A nanobody directed at this site on the site-specific DNA-methyltransferase (adenine-specific) faces a mixed chemical problem. It must cover nonpolar side chains spread over helices, strands and loops, accommodate the acidic groups among them, and satisfy the backbone along a strand edge. All structures and effects described here were predicted, and none rests on a binding measurement.

The target sequence was: MQVKSKQRVADFGEVYTNEREVNAMLDLVKDQTTNPDKTFLEPACGTGNFLVEILRRKLEAVAKRHRKIQTDYELYAVISVGSLYGIDILEDNVRECRKRLLAIFTQHYQSQFPKTYQEKCIRSAEVILSKNILHGDALELKTVKDKKDIVFTEWKPSGKQLQRRDFVYDELVNKNYDADAPEYSDEGNKPEVFKSIKDYPPIHFLELGNDNTL

The starting nanobody was: QVQLVESGGGSVQAGGSLRLSCAASGSTSSIAIMGWFRQAPGKEREGVAALITGSGSTYYADSVKGRFTVSLDNAKNTVYLQMNSLKPEDTALYYCAAKSITSYKNGFYALTYYWGQGTQVTVSA

Co-folded model of the target and the binder:
Amino acid sequence: MQVKSKQRVADFGEVYTNEREVNAMLDLVKDQTTNPDKTFLEPACGTGNFLVEILRRKLEAVAKRHRKIQTDYELYAVISVGSLYGIDILEDNVRECRKRLLAIFTQHYQSQFPKTYQEKCIRSAEVILSKNILHGDALELKTVKDKKDIVFTEWKPSGKQLQRRDFVYDELVNKNYDADAPEYSDEGNKPEVFKSIKDYPPIHFLELGNDNTL
Amino acid sequence: QVQLVESGGGSVQAGGSLRLSCAASGSTSSIAIMGWFRQAPGKEREGVAALITGSGSTYYADSVKGRFTVSLDNAKNTVYLQMNSLKPEDTALYYCAAKSITSYKNGFYALTYYWGQGTQVTVSA
């Protein structure tokens, strides 16, 4: 057995919390960490040492490309949060990971727009984190409390709206996801990466805190 | 998928040396970090040494710096831990671990951990 115990899934980042060491590890994929559309999922994320550094890198890239128009920065900063997923077996770790990620988002956003930032934007990031950083058992592929399938939400921009779809983590990890499949079918259609189990109505990215799906 | 198998553990007197090996199989090109953790009886698991596979950069816990060396043989997909000047405090179950970055189409990346079963190191006073 590769992993037999919940205690044995501890994150390298939890052991090596030095920022330089975490960043050296992330430099192997650094061109991907600056793209807000590239999605990162970390099972056993701990308190988020790797996810925090990925978010910092994404937000710096967002500022470089979008700082001139506040709503563009806000959209792509929110999308950057939406591109990060984590699972941890310890509820305290999940809460701390969400808190750290929200703090990084808020501090960076307020540094860019200290007089005009919107609380709605921060609330939208908080909503996303509640859906994307989950209290779960990544080995059993189940939530801890009620032992249901771990479900994540995909957040895609369409103009200033978000298209949202739920997907099952187990299906991403274990089912017919074929990395060798062609990008397009013989008829030119893109293959599905995962199967959606629920689609939500589109919503403006600033209005996630007012959505009754919370 | 990645599988890790440790070997090379054993008993040695203080001041002695051991070399641990960890052979990786499966999707080894996706491994970004390989390293060693240890757990002594009644203690929490702690990191010992790590190696970034692409750059060759290495990192060590303060308690082993200067005594332990981590290295990688790419041809064998095997990471080594050379342990010199061993102390009774180094007695522990040593685990090989890897962090893999798996790229899915449409830009989805997973940061996945893999662990070996562990190999015992015992250092007599």

Residues are numbered sequentially along each chain, without an antibody numbering scheme, and belong to the nanobody unless assigned to the target. In the starting model, CDR3 paired with a target strand through backbone hydrogen bonds from G107, Y109 and L111, while K99 formed a salt bridge with target E42. I33, F37 and A97 gathered around target F12. Each variant was built on and compared with the incumbent, the best design up to that point.

## Variant 1: G54S, Y104F and F108R

With G54S in CDR2 and Y104F and F108R in CDR3, predicted binding was weaker. No reliable pose emerged, so the new contacts were unknown. F108 had lain against target T39, L41, F167 and L172, and a charged arginine plausibly suited that largely nonpolar patch poorly, although its effect was not isolated.

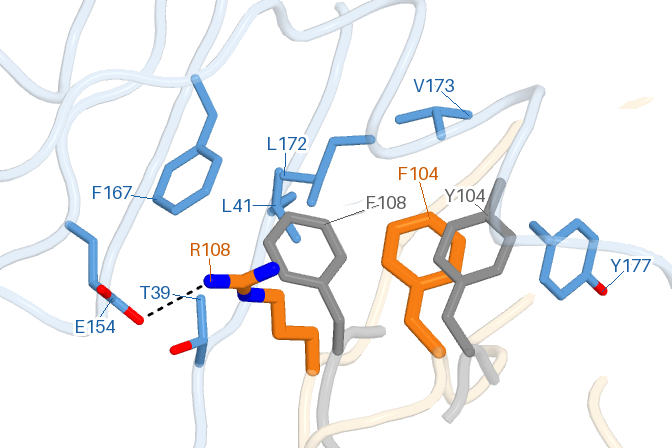
F108R and Y104F are shown near target T39, L41, F167 and L172, with old side chains gray, new ones orange and target residues blue. Here and below, any dashes link polar atoms that lie close in one sampled model; the text counts only contacts that most of the models share.

## Variant 2: Y104F, L111I and Y113V

The CDR3 mutations Y104F, L111I and Y113V left predicted binding about the same. F104 still touched target L172, and I111 kept its backbone hydrogen bond to target L41 while reaching target F50. V113 gave up the tyrosine's hydrogen bond to target E42 and met target V15 in a shifted pose. Gains and losses may have cancelled.

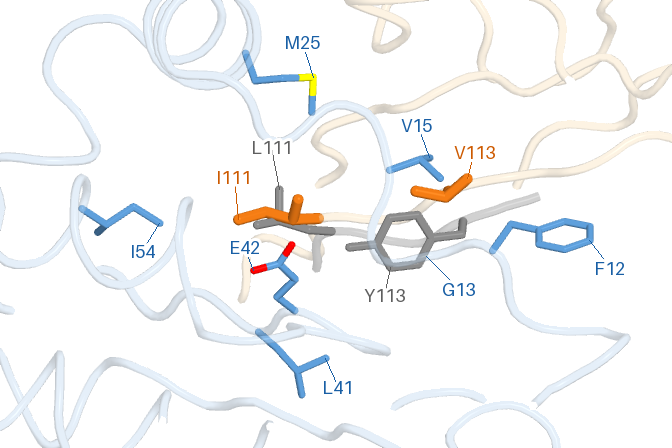
L111I and Y113V are shown with target V15, L41 and E42.

## Variant 3: I33M and G54S

Combining I33M in CDR1 with G54S made no appreciable difference to predicted binding. Methionine covered target F12 and M25 as isoleucine had, and serine, like glycine, only grazed target L28.

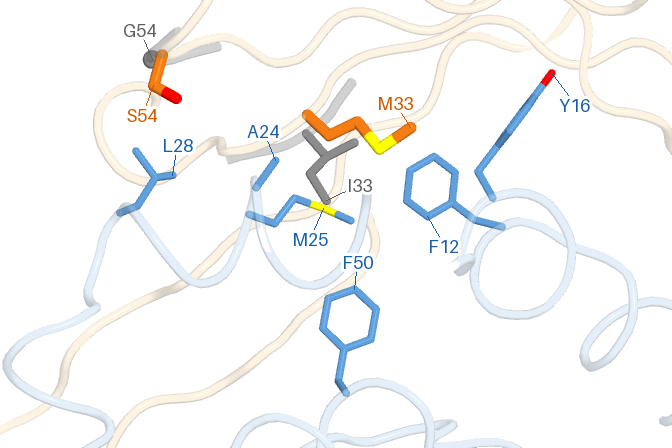
I33M and G54S are shown with target F12, M25 and L28.

## Variant 4: S55F

The CDR2 mutation S55F was expected to hurt binding. Serine had made no lasting contact, whereas phenylalanine reached target A24 and the pose shifted. Accommodating the ring may have cost more than this small contact returned.

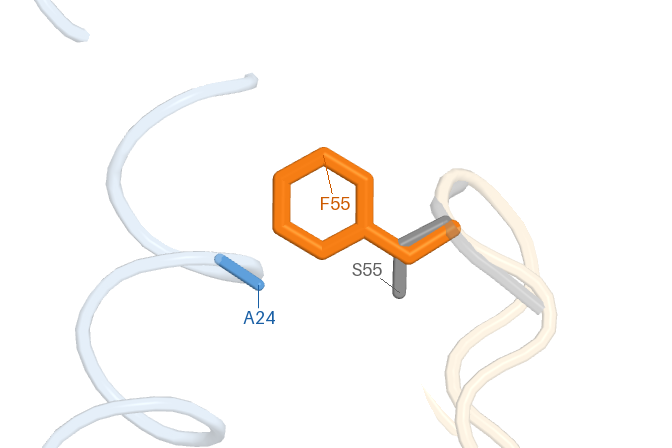
S55F is shown beside target A24, with the old binder laid onto the new pose.

## Variant 5: I52Y and Y104F

Pairing I52Y in CDR2 with Y104F was predicted to diminish binding. I52 had rested on target M25; tyrosine instead lay against target E21 and hydrogen-bonded to the backbone of target Y16. The pose moved, and position 104 lost target L172. Since Y104F had been tolerated in variant 2, the bulky, more polar Y52 was the likelier cause.

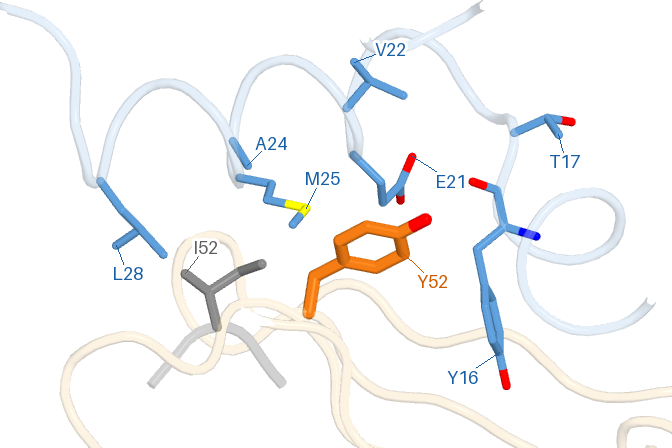
I52Y is shown with target Y16, E21 and M25.

## Variant 6: I33A and N106T

I33A in CDR1 and N106T in CDR3 together gave stronger predicted binding, and this variant became the incumbent. Alanine retained contact with target F12 and M25, suggesting that a large side chain was unnecessary there. Position 106 switched from target V193 to F194, a reasonable neighbor for threonine's methyl group, and framework F37 gained target Y16. Neither mutation could be credited alone.

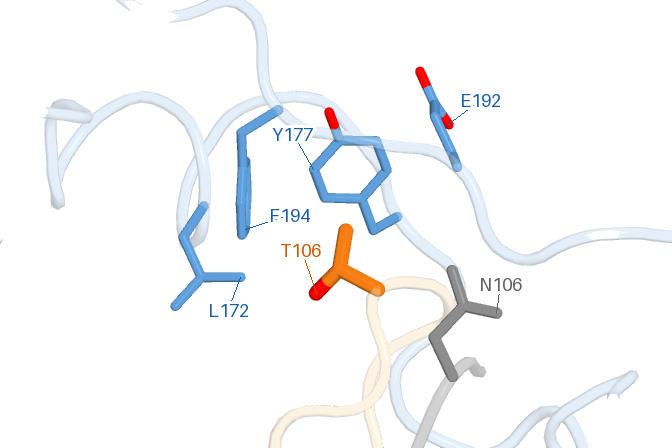
N106T is shown near target L172 and F194, with the old binder laid onto the new pose.

## Variant 7: A33I, T102F and Y104H

Predicted binding was much weaker when the reversion A33I accompanied T102F and Y104H in CDR3. The complex could not be modelled confidently. T102 had lacked a stable contact and Y104 had touched target L172, so added bulk at 102 or a more polar ring at 104 may have disturbed the loop, but the cause remained unresolved.

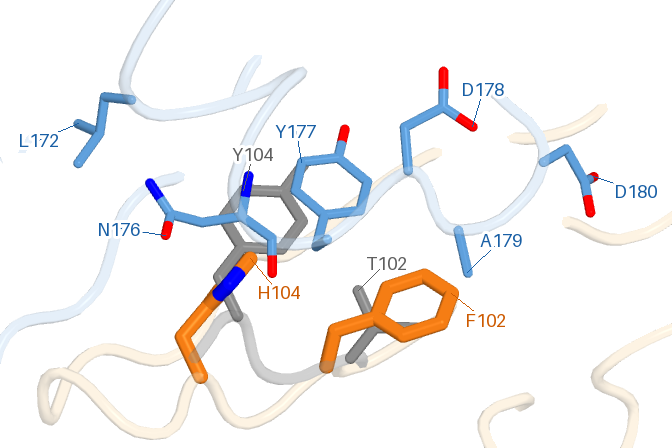
Y104H and T102F are shown near target L172, N176 and Y177.

## Variant 8: A97N, F108Y and L111F

The CDR3 set A97N, F108Y and L111F was expected to hurt binding. N97 left target F12 to hydrogen-bond with target Y16, which lost its bond to the backbone of A49 as the pose shifted. F111 reached target F40 and I54, but Y108 lost target L41 and Y85. Polar groups at two nonpolar contacts may have outweighed the added packing.

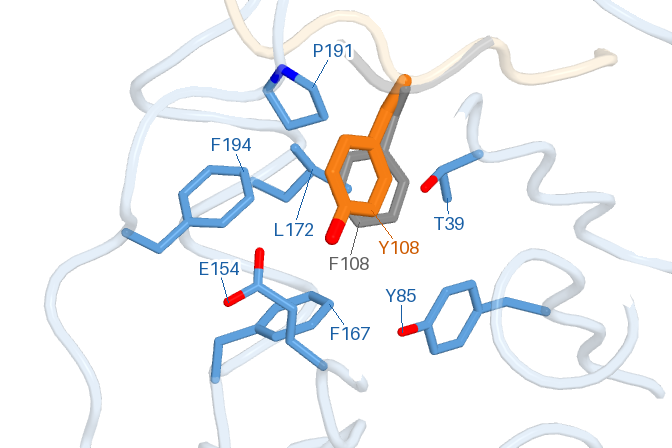
F108Y is shown with target T39, Y85, F167 and L172.

## Variant 9: F108W

On its own, F108W in CDR3 was predicted to boost binding and was carried forward. Tryptophan kept the contacts with target T39, L41, Y85, F167 and L172, though not F194. It gained no new partner, so the broader indole presumably filled the same patch more fully. Elsewhere, Y113 settled against target D11 and F37 left target Y16.

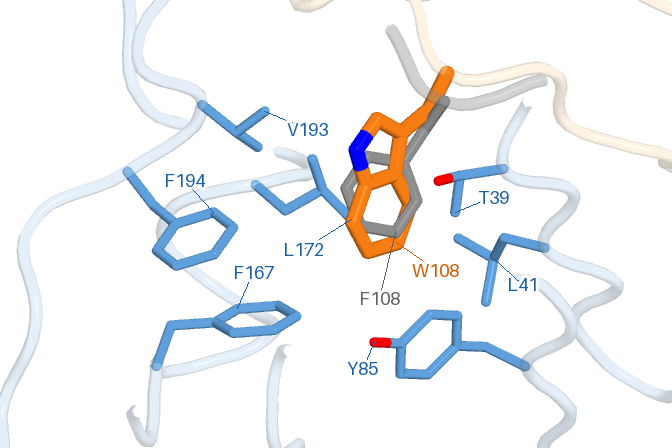
F108W is shown with target T39, L41, Y85, F167 and L172.

## Variant 10: T112E

Predicted binding was essentially unchanged by T112E in CDR3. Glutamate touched target P43, where threonine had had no steady partner, but neighboring Y113 lost its hydrogen bond and packing with target D11.

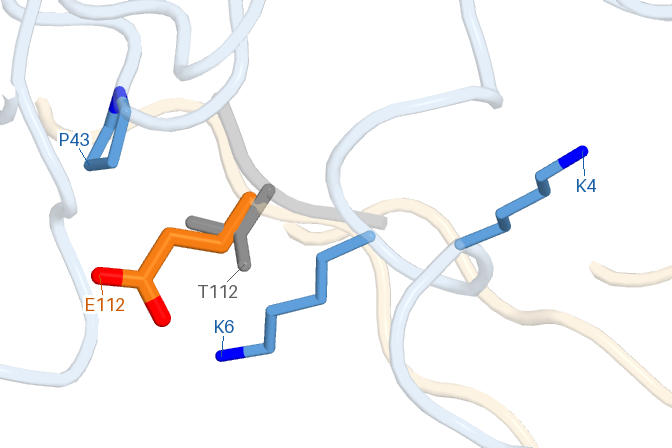
T112E is shown with target K4, K6 and P43.

## Variant 11: A98I

A98I in CDR3 was expected neither to help nor to hurt. Alanine had only brushed target F12, and isoleucine made no persistent contact, so the extra bulk apparently went unused at the interface.

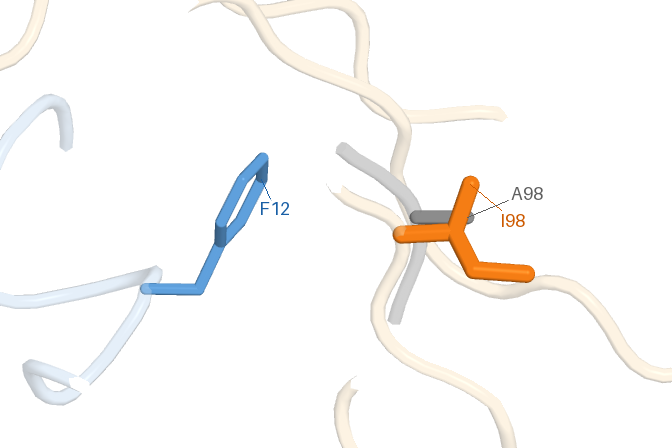
A98I is shown near target F12.

## Variant 12: K105N, T106I and W108F

K105N, T106I and W108F, all in CDR3, led to weaker predicted binding. N105 remained peripheral and I106 packed against target L172 and F194, but F108 lost target L41. The pose shifted, and Y113 separated from target D11. Giving up the tryptophan probably contributed, given variant 9.

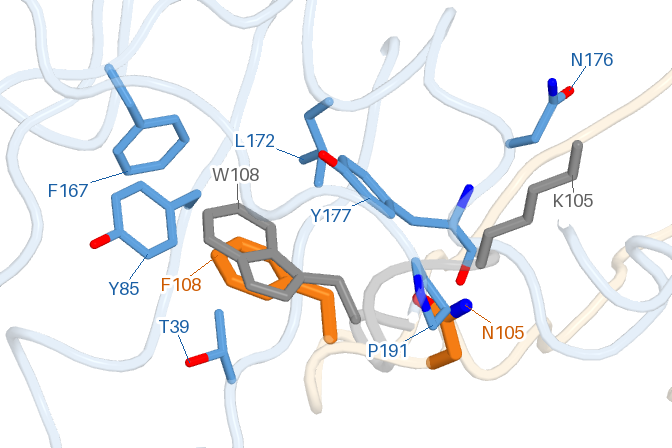
W108F and K105N are shown with target Y85, F167, L172 and N176.

## Variant 13: I31V, A33M and W108F

Adding I31V and A33M in CDR1 to W108F was predicted to diminish binding. V31 lost a marginal contact with target L28, yet M33 added target F12 and Y16, and F108 added target F194. These wider contacts did not explain the outcome; loss of the indole was again a plausible contributor.

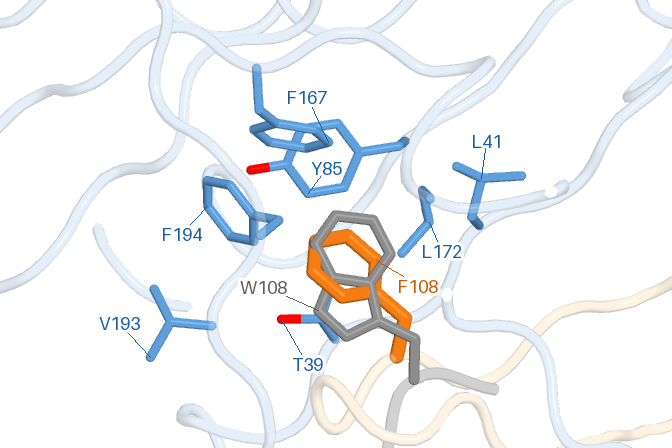
W108F is shown with target L41, Y85, F167 and F194.

## Variant 14: I52F, I101T and L111I

I52F in CDR2, with I101T and L111I in CDR3, was expected to hurt binding severely. F52 kept target M25 but exchanged target A24 for E21. The smaller, polar T101 lost target L26 and V29, while I111 retained its backbone bond but lost target F50. Thinner nonpolar packing at several places probably accumulated.

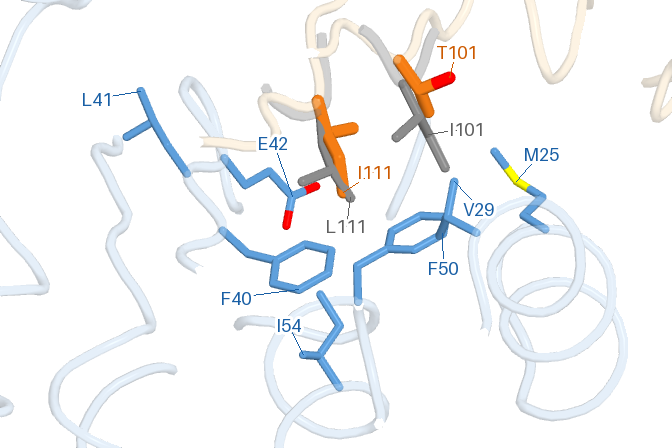
L111I and I101T are shown with target V29, L41, E42 and F50.

## Variant 15: M34I, A110V and Y113E

M34I in CDR1, with A110V and Y113E in CDR3, was expected to help, and the variant replaced the incumbent. Position 34 stayed marginal. Valine packed against target L41 and P43, where alanine had only skimmed L41. E113 traded a hydrogen bond to target D11 for one to the backbone of target F12, and F37 gained target A10 and D11. These gains may have offset the repulsion between E113 and target D11, though no mutation was tested separately.

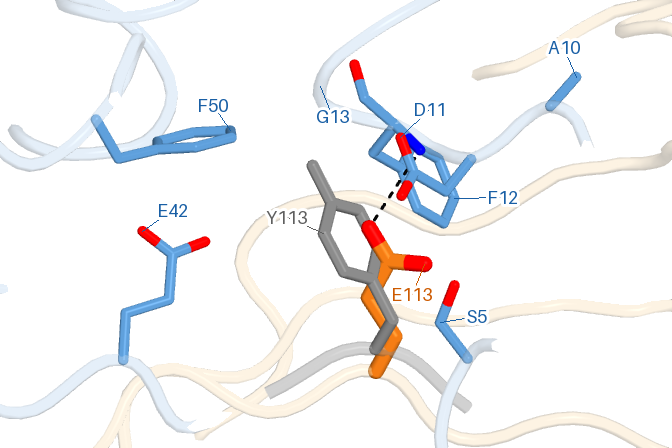
Y113E is shown with target A10, D11 and F12.

## Variant 16: G35Q

Predicted binding became weaker with G35Q in CDR1. Glycine had lain just within reach of target F12; glutamine made only glancing contacts with target Y16, T17, E21 and M25. As the pose shifted, A33 lost target F12 and F37 lost target A10 and D11, suggesting too little room for a long polar side chain.

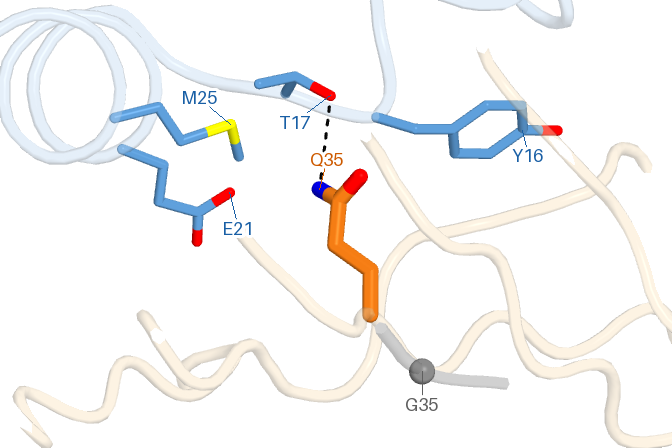
G35Q is shown with target Y16, T17, E21 and M25.

## Variant 17: T112E

Repeated on the newer incumbent, T112E again left predicted binding about the same. Neither threonine nor glutamate engaged the target consistently, as would be expected of a position facing solvent.

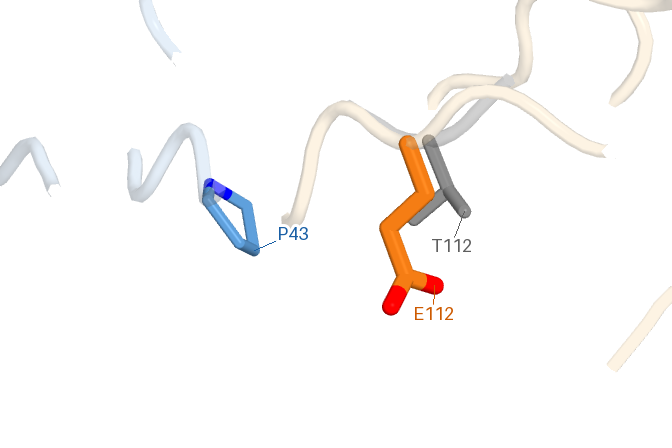
T112E is shown near target P43.

## What the predictions favor

The best design overall was variant 15, carrying I33A, M34I, N106T, F108W, A110V and Y113E. Its interface was modelled with confidence, and its predicted binding was much stronger than that of the starting nanobody.

Its sequence was: QVQLVESGGGSVQAGGSLRLSCAASGSTSSIAAIGWFRQAPGKEREGVAALITGSGSTYYADSVKGRFTVSLDNAKNTVYLQMNSLKPEDTALYYCAAKSITSYKTGWYVLTEYWGQGTQVTVSA

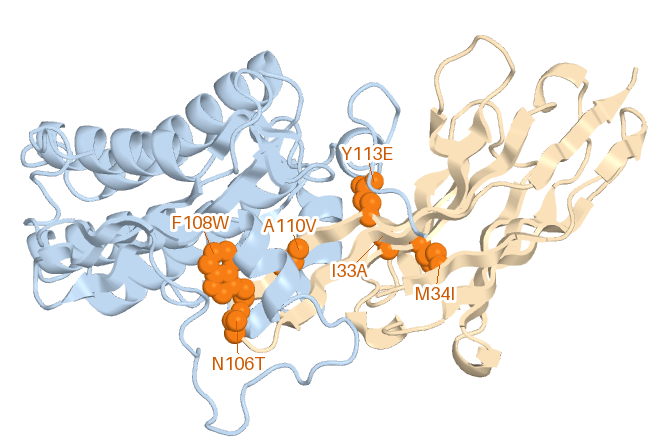
The final complex is shown with the target pale blue, the binder pale orange and side chains that differ from the start as orange spheres.

The predictions favored a CDR3 held against the target strand by backbone bonds from Y109 and L111, with a large aromatic at 108 covering target T39, L41, Y85, F167 and L172. Tryptophan there was the only improvement traced to a single mutation. Aliphatic side chains appeared to suit the surrounding positions: V110 against target L41 and P43, L111 against target F50, I101 against target L26 and V29, and I52 against target A24 and M25. The salt bridge from K99 to target E42 persisted, though it was never tested.

Around target F12, the favored arrangement combined small residues at 33, 35 and 97 with the ring of F37. T106 and E113 were supported only in combination with other mutations, and the substitutions tried at 98 and 112 offered nothing. The predictions argued against glutamine at 35 and phenylalanine at 55 and, less directly, against aromatics at 52, polar residues at 97 or 101, and arginine or tyrosine at 108.